Mutating a nanobody against a Geotalea uraniireducens plasmid stabilization protein

The starting design was a 124-residue nanobody modelled against a plasmid stabilization system protein from Geotalea uraniireducens.

Target sequence: MNKSMKIRFFPSAEAELQDAVNYFNSQCEGLGFEFAAEIQRTIERIISNPEAWTKLSVYCHRCRTKRFPHAVIYYIENNLLFVVSIMHMKREPNSWRTYLPPHKQ

Starting nanobody: QVQLQESGGGLVQAGGSLRLSCTVSGRTPSNFSLGWFRQAAGKGREFVAAMSWSGGSTYHTDSVKGRFTISKDSAKNTMYLQMNSLKPEDTAVYYCAHGYESVFLTSERFYDNWGQGTQVTVSS

All structures and outcomes here were predicted by a model, and none was measured. Residues are numbered sequentially along each chain, not by an antibody scheme.

The nanobody sat mainly on its CDR3 loop. Its Y100, F104, L105 and F110 covered largely nonpolar parts of the target's strand and helices, while its R109 reached the target's N-terminal backbone. The backbone of CDR3 hydrogen-bonded to target Q40, and Y59 of CDR2 rested on target F33. Each variant was made from, and compared with, the best design so far, called the reference.

1. Y100T/R109G replaced a tyrosine that packed against target F9 and E14, and an arginine that bonded to the target backbone and formed a salt bridge with target E44. The variant scored far below the reference and could not be placed reliably. Glycine cannot reproduce arginine's side-chain contacts, although either mutation may have contributed.

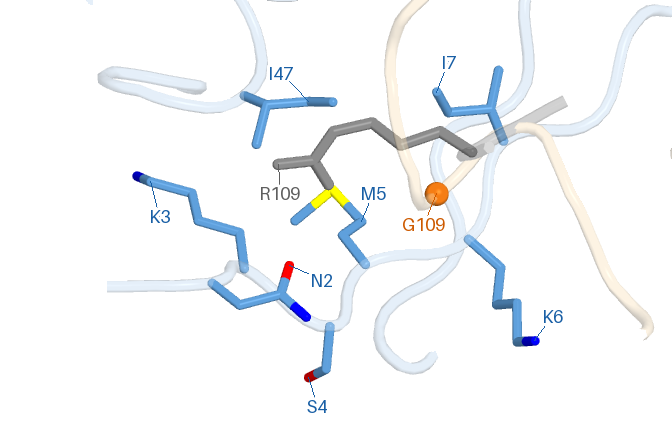
R109G near target K3, M5, I7 and I47, with the old side chain gray, the new residue orange and the target blue. Only one of the repeated predictions is pictured each time, with dashes for its possible hydrogen bonds; the discussion ignores those that don't recur across predictions.

2. L105I/Y111W changed a leucine lying against target L17 and Q40, and a tyrosine that grazed target K6. The modelled interaction became weaker. I105 kept only the L17 contact, W111 made no lasting contact, and binder R109 lost its bond to the target M5 backbone. Branching closer to the backbone may fit position 105 less well.

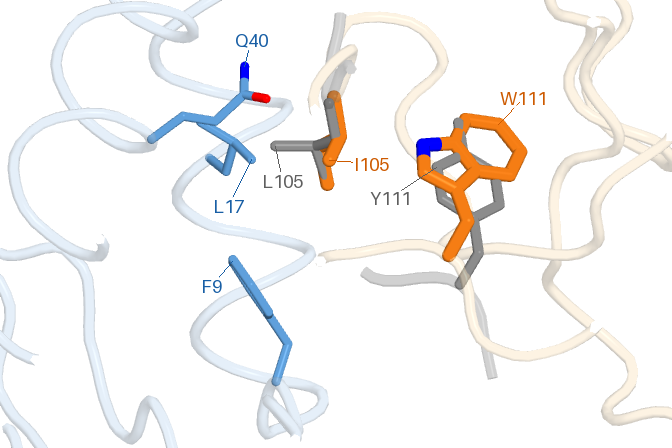
L105I/Y111W with target F9, L17 and Q40.

3. Y100E/F104I removed the rings that met target F9 and E14, and target V21 and F33, respectively. The variant scored about level with the reference and was not kept. E100 only brushed E14, and I104 retained just F33. The pose shifted, bringing binder E101 onto target F9 and binder V103 onto target L17 and Q18, which may have offset the losses.

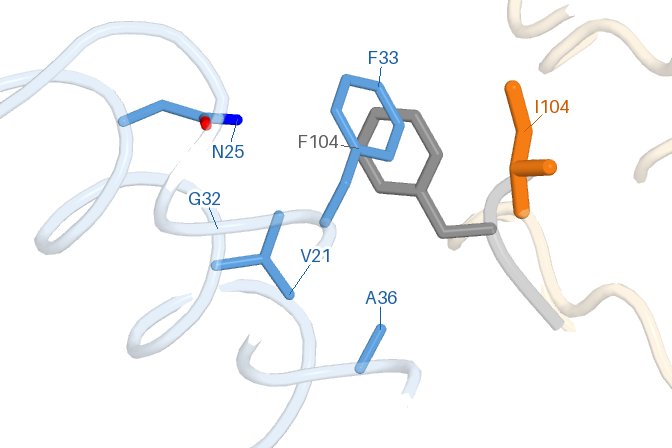
F104I with target V21, F33 and A36.

4. F110L/D112P altered a phenylalanine seated among target I7, F9, Q40 and I43, and an aspartate at the edge of target R8. The calculation strongly disfavored the variant and gave no dependable pose. Leucine may have underfilled the site, or proline may have distorted the loop.

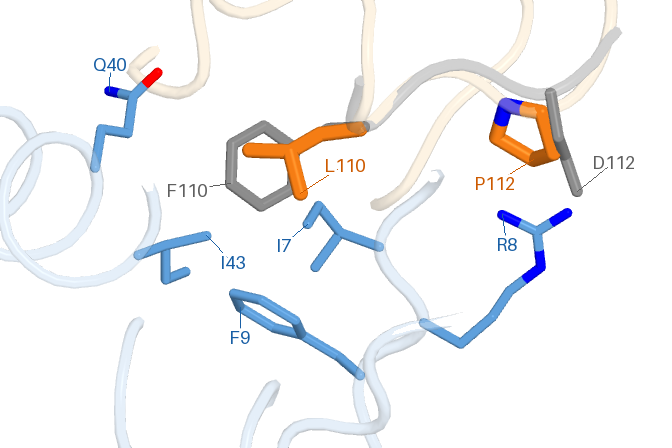
F110L/D112P laid onto the reference pose, with target I7, R8, F9, Q40 and I43.

5. E101H/F110A exchanged a glutamate that skimmed target E14 and Q18, and cut the ring beside target I7 and F9 back to a methyl group. The modelled interaction became much weaker, with no clear placement. Lost nonpolar packing is a likely cause, though the histidine's effect was not separated.

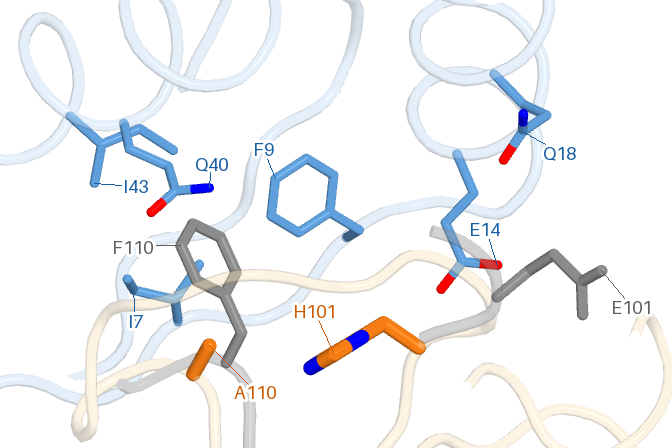
E101H/F110A with target I7, F9, E14, Q18 and I43.

6. Y100Q/F110Y put an amide in place of the ring on target F9 and E14, and added a hydroxyl to the ring beside target I43. This variant scored far below the reference. Yet Y110 kept the phenylalanine's partners, and Q100 bonded to the backbone of target I7 and F9 while packing against R8 and F9. The contacts do not explain so large a loss, though burying polar groups may have been costly.

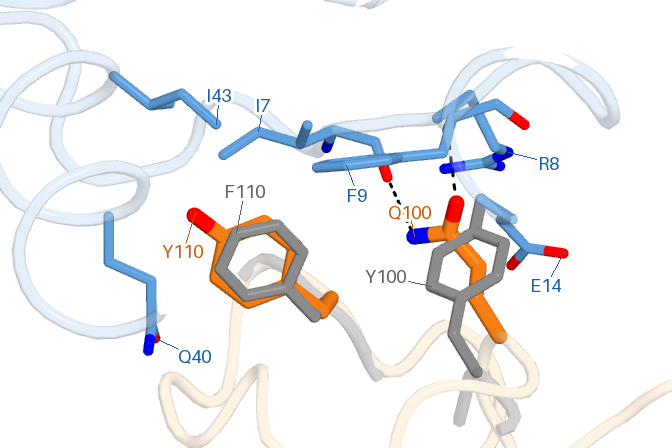
Y100Q/F110Y with target I7, R8, F9, E14 and I43.

7. Y59F/L105S removed the hydroxyl from the ring on target F33 and made the leucine on target L17 and Q40 small and polar. The pair was heavily disfavored by the calculation, and its pose was uncertain. Serine probably could not replace leucine's hydrophobic packing, but a cost from Y59F cannot be excluded.

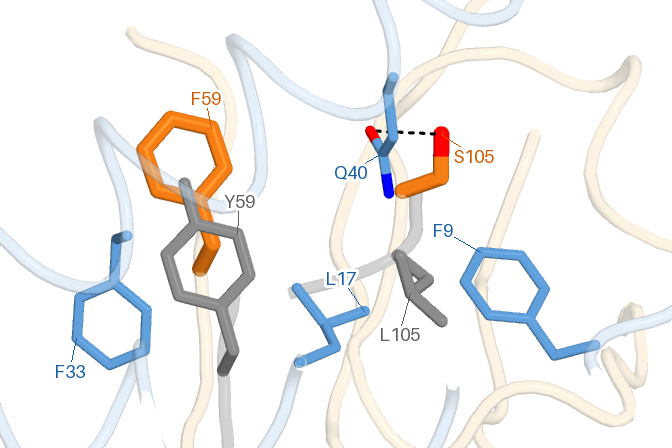
Y59F/L105S with target F9, L17, F33 and Q40.

8. Y100L/F110S replaced both rings that touched target F9. The modelled interaction weakened sharply, and no reliable arrangement emerged. Serine would be expected to leave the nonpolar surface of target I7 and I43 poorly covered, whatever the leucine contributed.

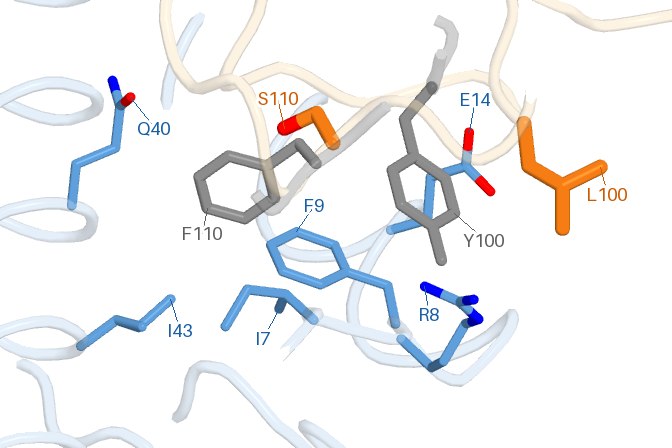
Y100L/F110S laid onto the reference pose, with target I7, F9, E14 and I43.

9. Y100W/L105V enlarged the ring on target F9 and E14 and shortened the side chain on target L17 and Q40. The variant scored far lower than the reference and lacked a trustworthy pose. Crowding by tryptophan and insufficient reach by valine are both plausible causes.

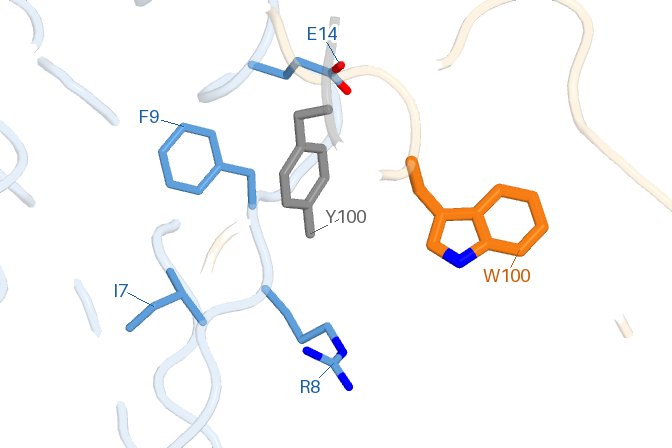
Y100W laid onto the reference pose, with target I7, R8, F9 and E14.

10. L105V/F110S shrank the side chains that met target L17 and I43, respectively, and shared target Q40. The calculation strongly disfavored the combination and could not settle its position. Together the mutations probably removed too much hydrophobic surface from the middle of the interface.

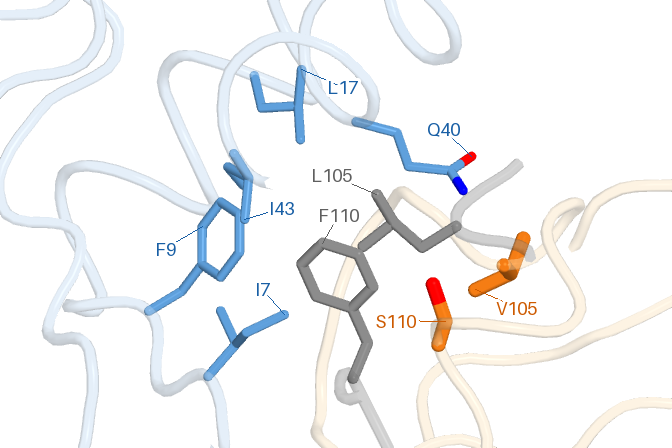
L105V/F110S with target I7, F9, L17, Q40 and I43.

11. Y100I/Y111W replaced the tyrosine that packed against target F9 and E14 and bonded to the F9 backbone, along with the tyrosine near target K6. The modelled interaction became stronger, and this variant became the reference. I100 kept the packing without the hydrogen bond, W111 had no steady partner, and binder R109 lost its bond to target M5. Nonpolar packing therefore seemed sufficient at position 100, but the contacts do not explain the gain, and neither mutation was tested alone.

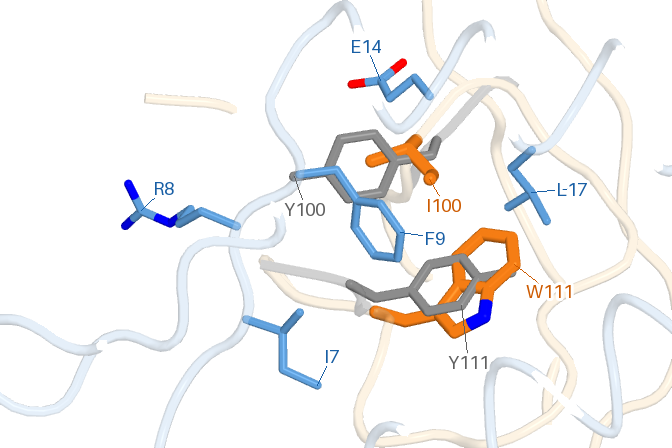
Y100I/Y111W with target F9, E14 and L17.

12. I100R/L105W changed the isoleucine on target F9 and E14, and the leucine that now touched target F9, L17 and Q40. The variant scored below the reference. R100 formed a salt bridge with E14 but left F9, and W105 additionally reached target I39. Binder F104 lost its contact with target V21 and its backbone bond to Q40, suggesting that the added bulk displaced part of the loop.

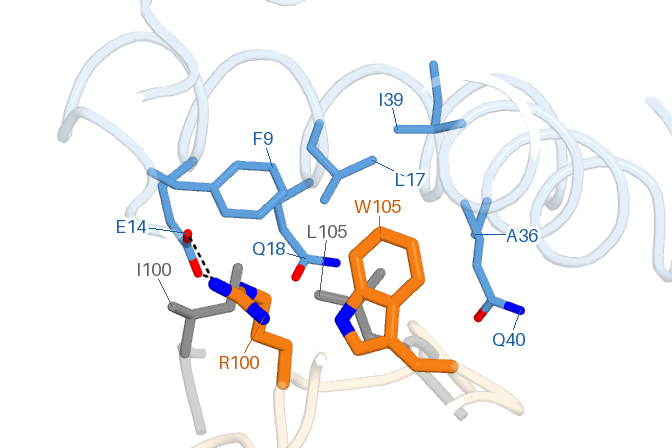
I100R/L105W with target F9, E14, L17, I39 and Q40.

13. I100E/F110I placed an acid at the position touching target F9 and E14, and a branched side chain in place of the ring among target I7, F9, Q40 and I43. The modelled interaction grew far weaker, leaving the pose unresolved. Because E100 had been tolerated in variant 3, albeit in a shifted pose, loss of the ring is the likelier explanation.

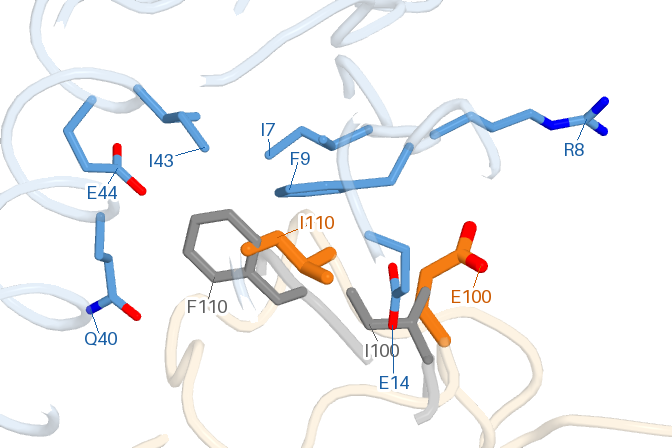
I100E/F110I with target I7, F9, E14, Q40 and I43.

14. Y59M/S107E replaced the tyrosine on target F33 and a serine whose backbone bonded to target Q40. The calculation favored this variant, which became the new reference. M59 still lay against F33, and E107 kept the backbone bond while also packing against Q40. The longer glutamate or the flexible methionine may have improved the fit, but their effects were not separated.

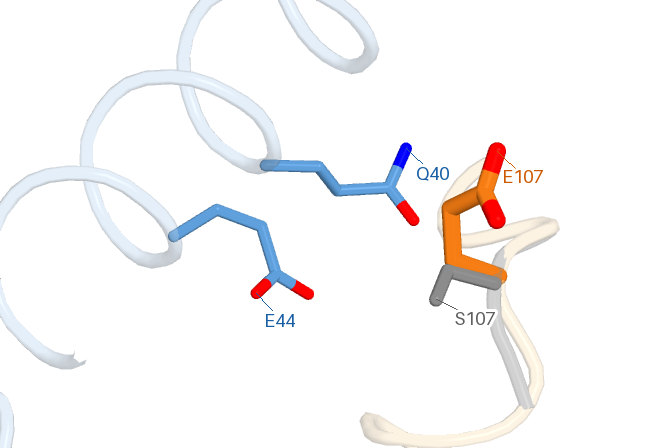
S107E with target Q40 and E44.

15. E101D/F110L shortened a glutamate in marginal contact with target E14 and replaced the ring among target I7, F9, Q40 and I43. The variant scored far below the reference. D101 remained peripheral, L110 failed to reach I43, and binder L105 lost contact with target F9. As in variant 4, leucine may have been too small for the site.

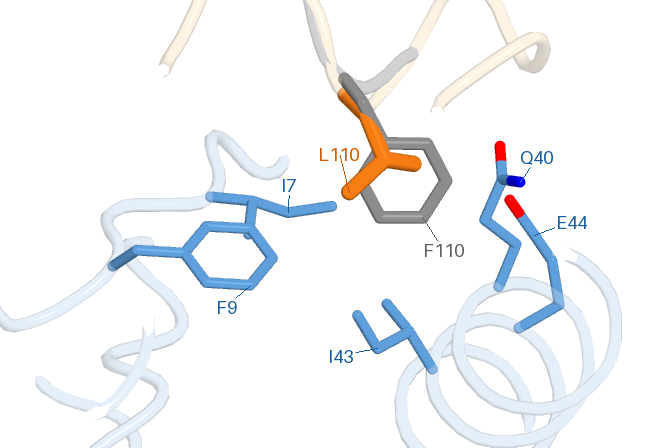
F110L with target I7, F9, Q40 and I43.

16. F110Y/D112Y added a hydroxyl to that same ring and replaced the aspartate that grazed target R8. The modelled interaction weakened. Y110 kept the ring's partners, and Y112 packed against R8 and bonded to the target F9 backbone. Despite further new contacts elsewhere, binder E107 lost its hold on target Q40, and binder R109 no longer packed against target E44. These losses, or a poorly accommodated hydroxyl, may have outweighed the additions.

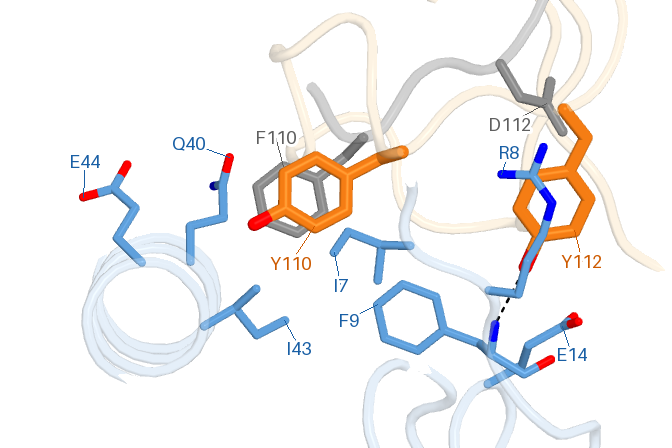
F110Y/D112Y with target R8, F9, Q40, I43 and E44.

The best design was variant 14, carrying Y59M/Y100I/S107E/Y111W. It scored far above the starting nanobody, and its interface was predicted with confidence.

Final nanobody: QVQLQESGGGLVQAGGSLRLSCTVSGRTPSNFSLGWFRQAAGKGREFVAAMSWSGGSTMHTDSVKGRFTISKDSAKNTMYLQMNSLKPEDTAVYYCAHGIESVFLTEERFWDNWGQGTQVTVSS

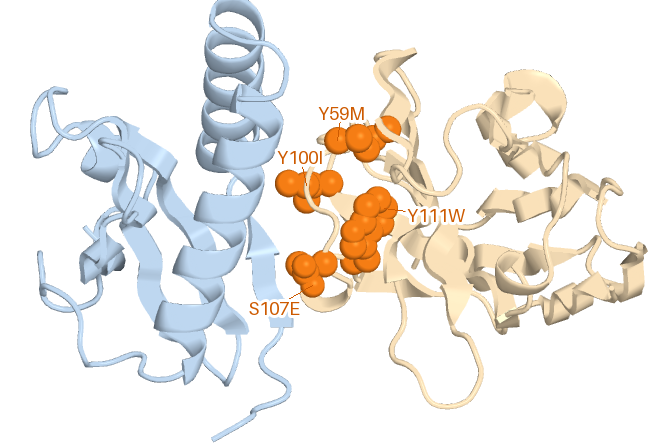
The final complex, with the target pale blue, the nanobody pale orange and the side chains that differ from the start as orange spheres.

Against this target, the predictions favored a CDR3 loop with closely fitted nonpolar side chains. Phenylalanine was preferred at binder position 110, against target I7, F9, Q40 and I43, and leucine at 105, against target F9, L17 and Q40. Every variant that changed either scored lower, although each also carried a second mutation. Binder I100 covered target F9 and E14, while binder M59 and the apparently more replaceable F104 covered target F33.

The favored design also kept its polar anchors: backbone bonds from binder F104, T106 and E107 to target Q40, and binder R109 linking the target K3 backbone with target E44. The predictions argued against shrinking or adding polarity at binder positions 105 and 110, against extra bulk at 105, and against gaining new contacts at the expense of the backbone bonds to target Q40.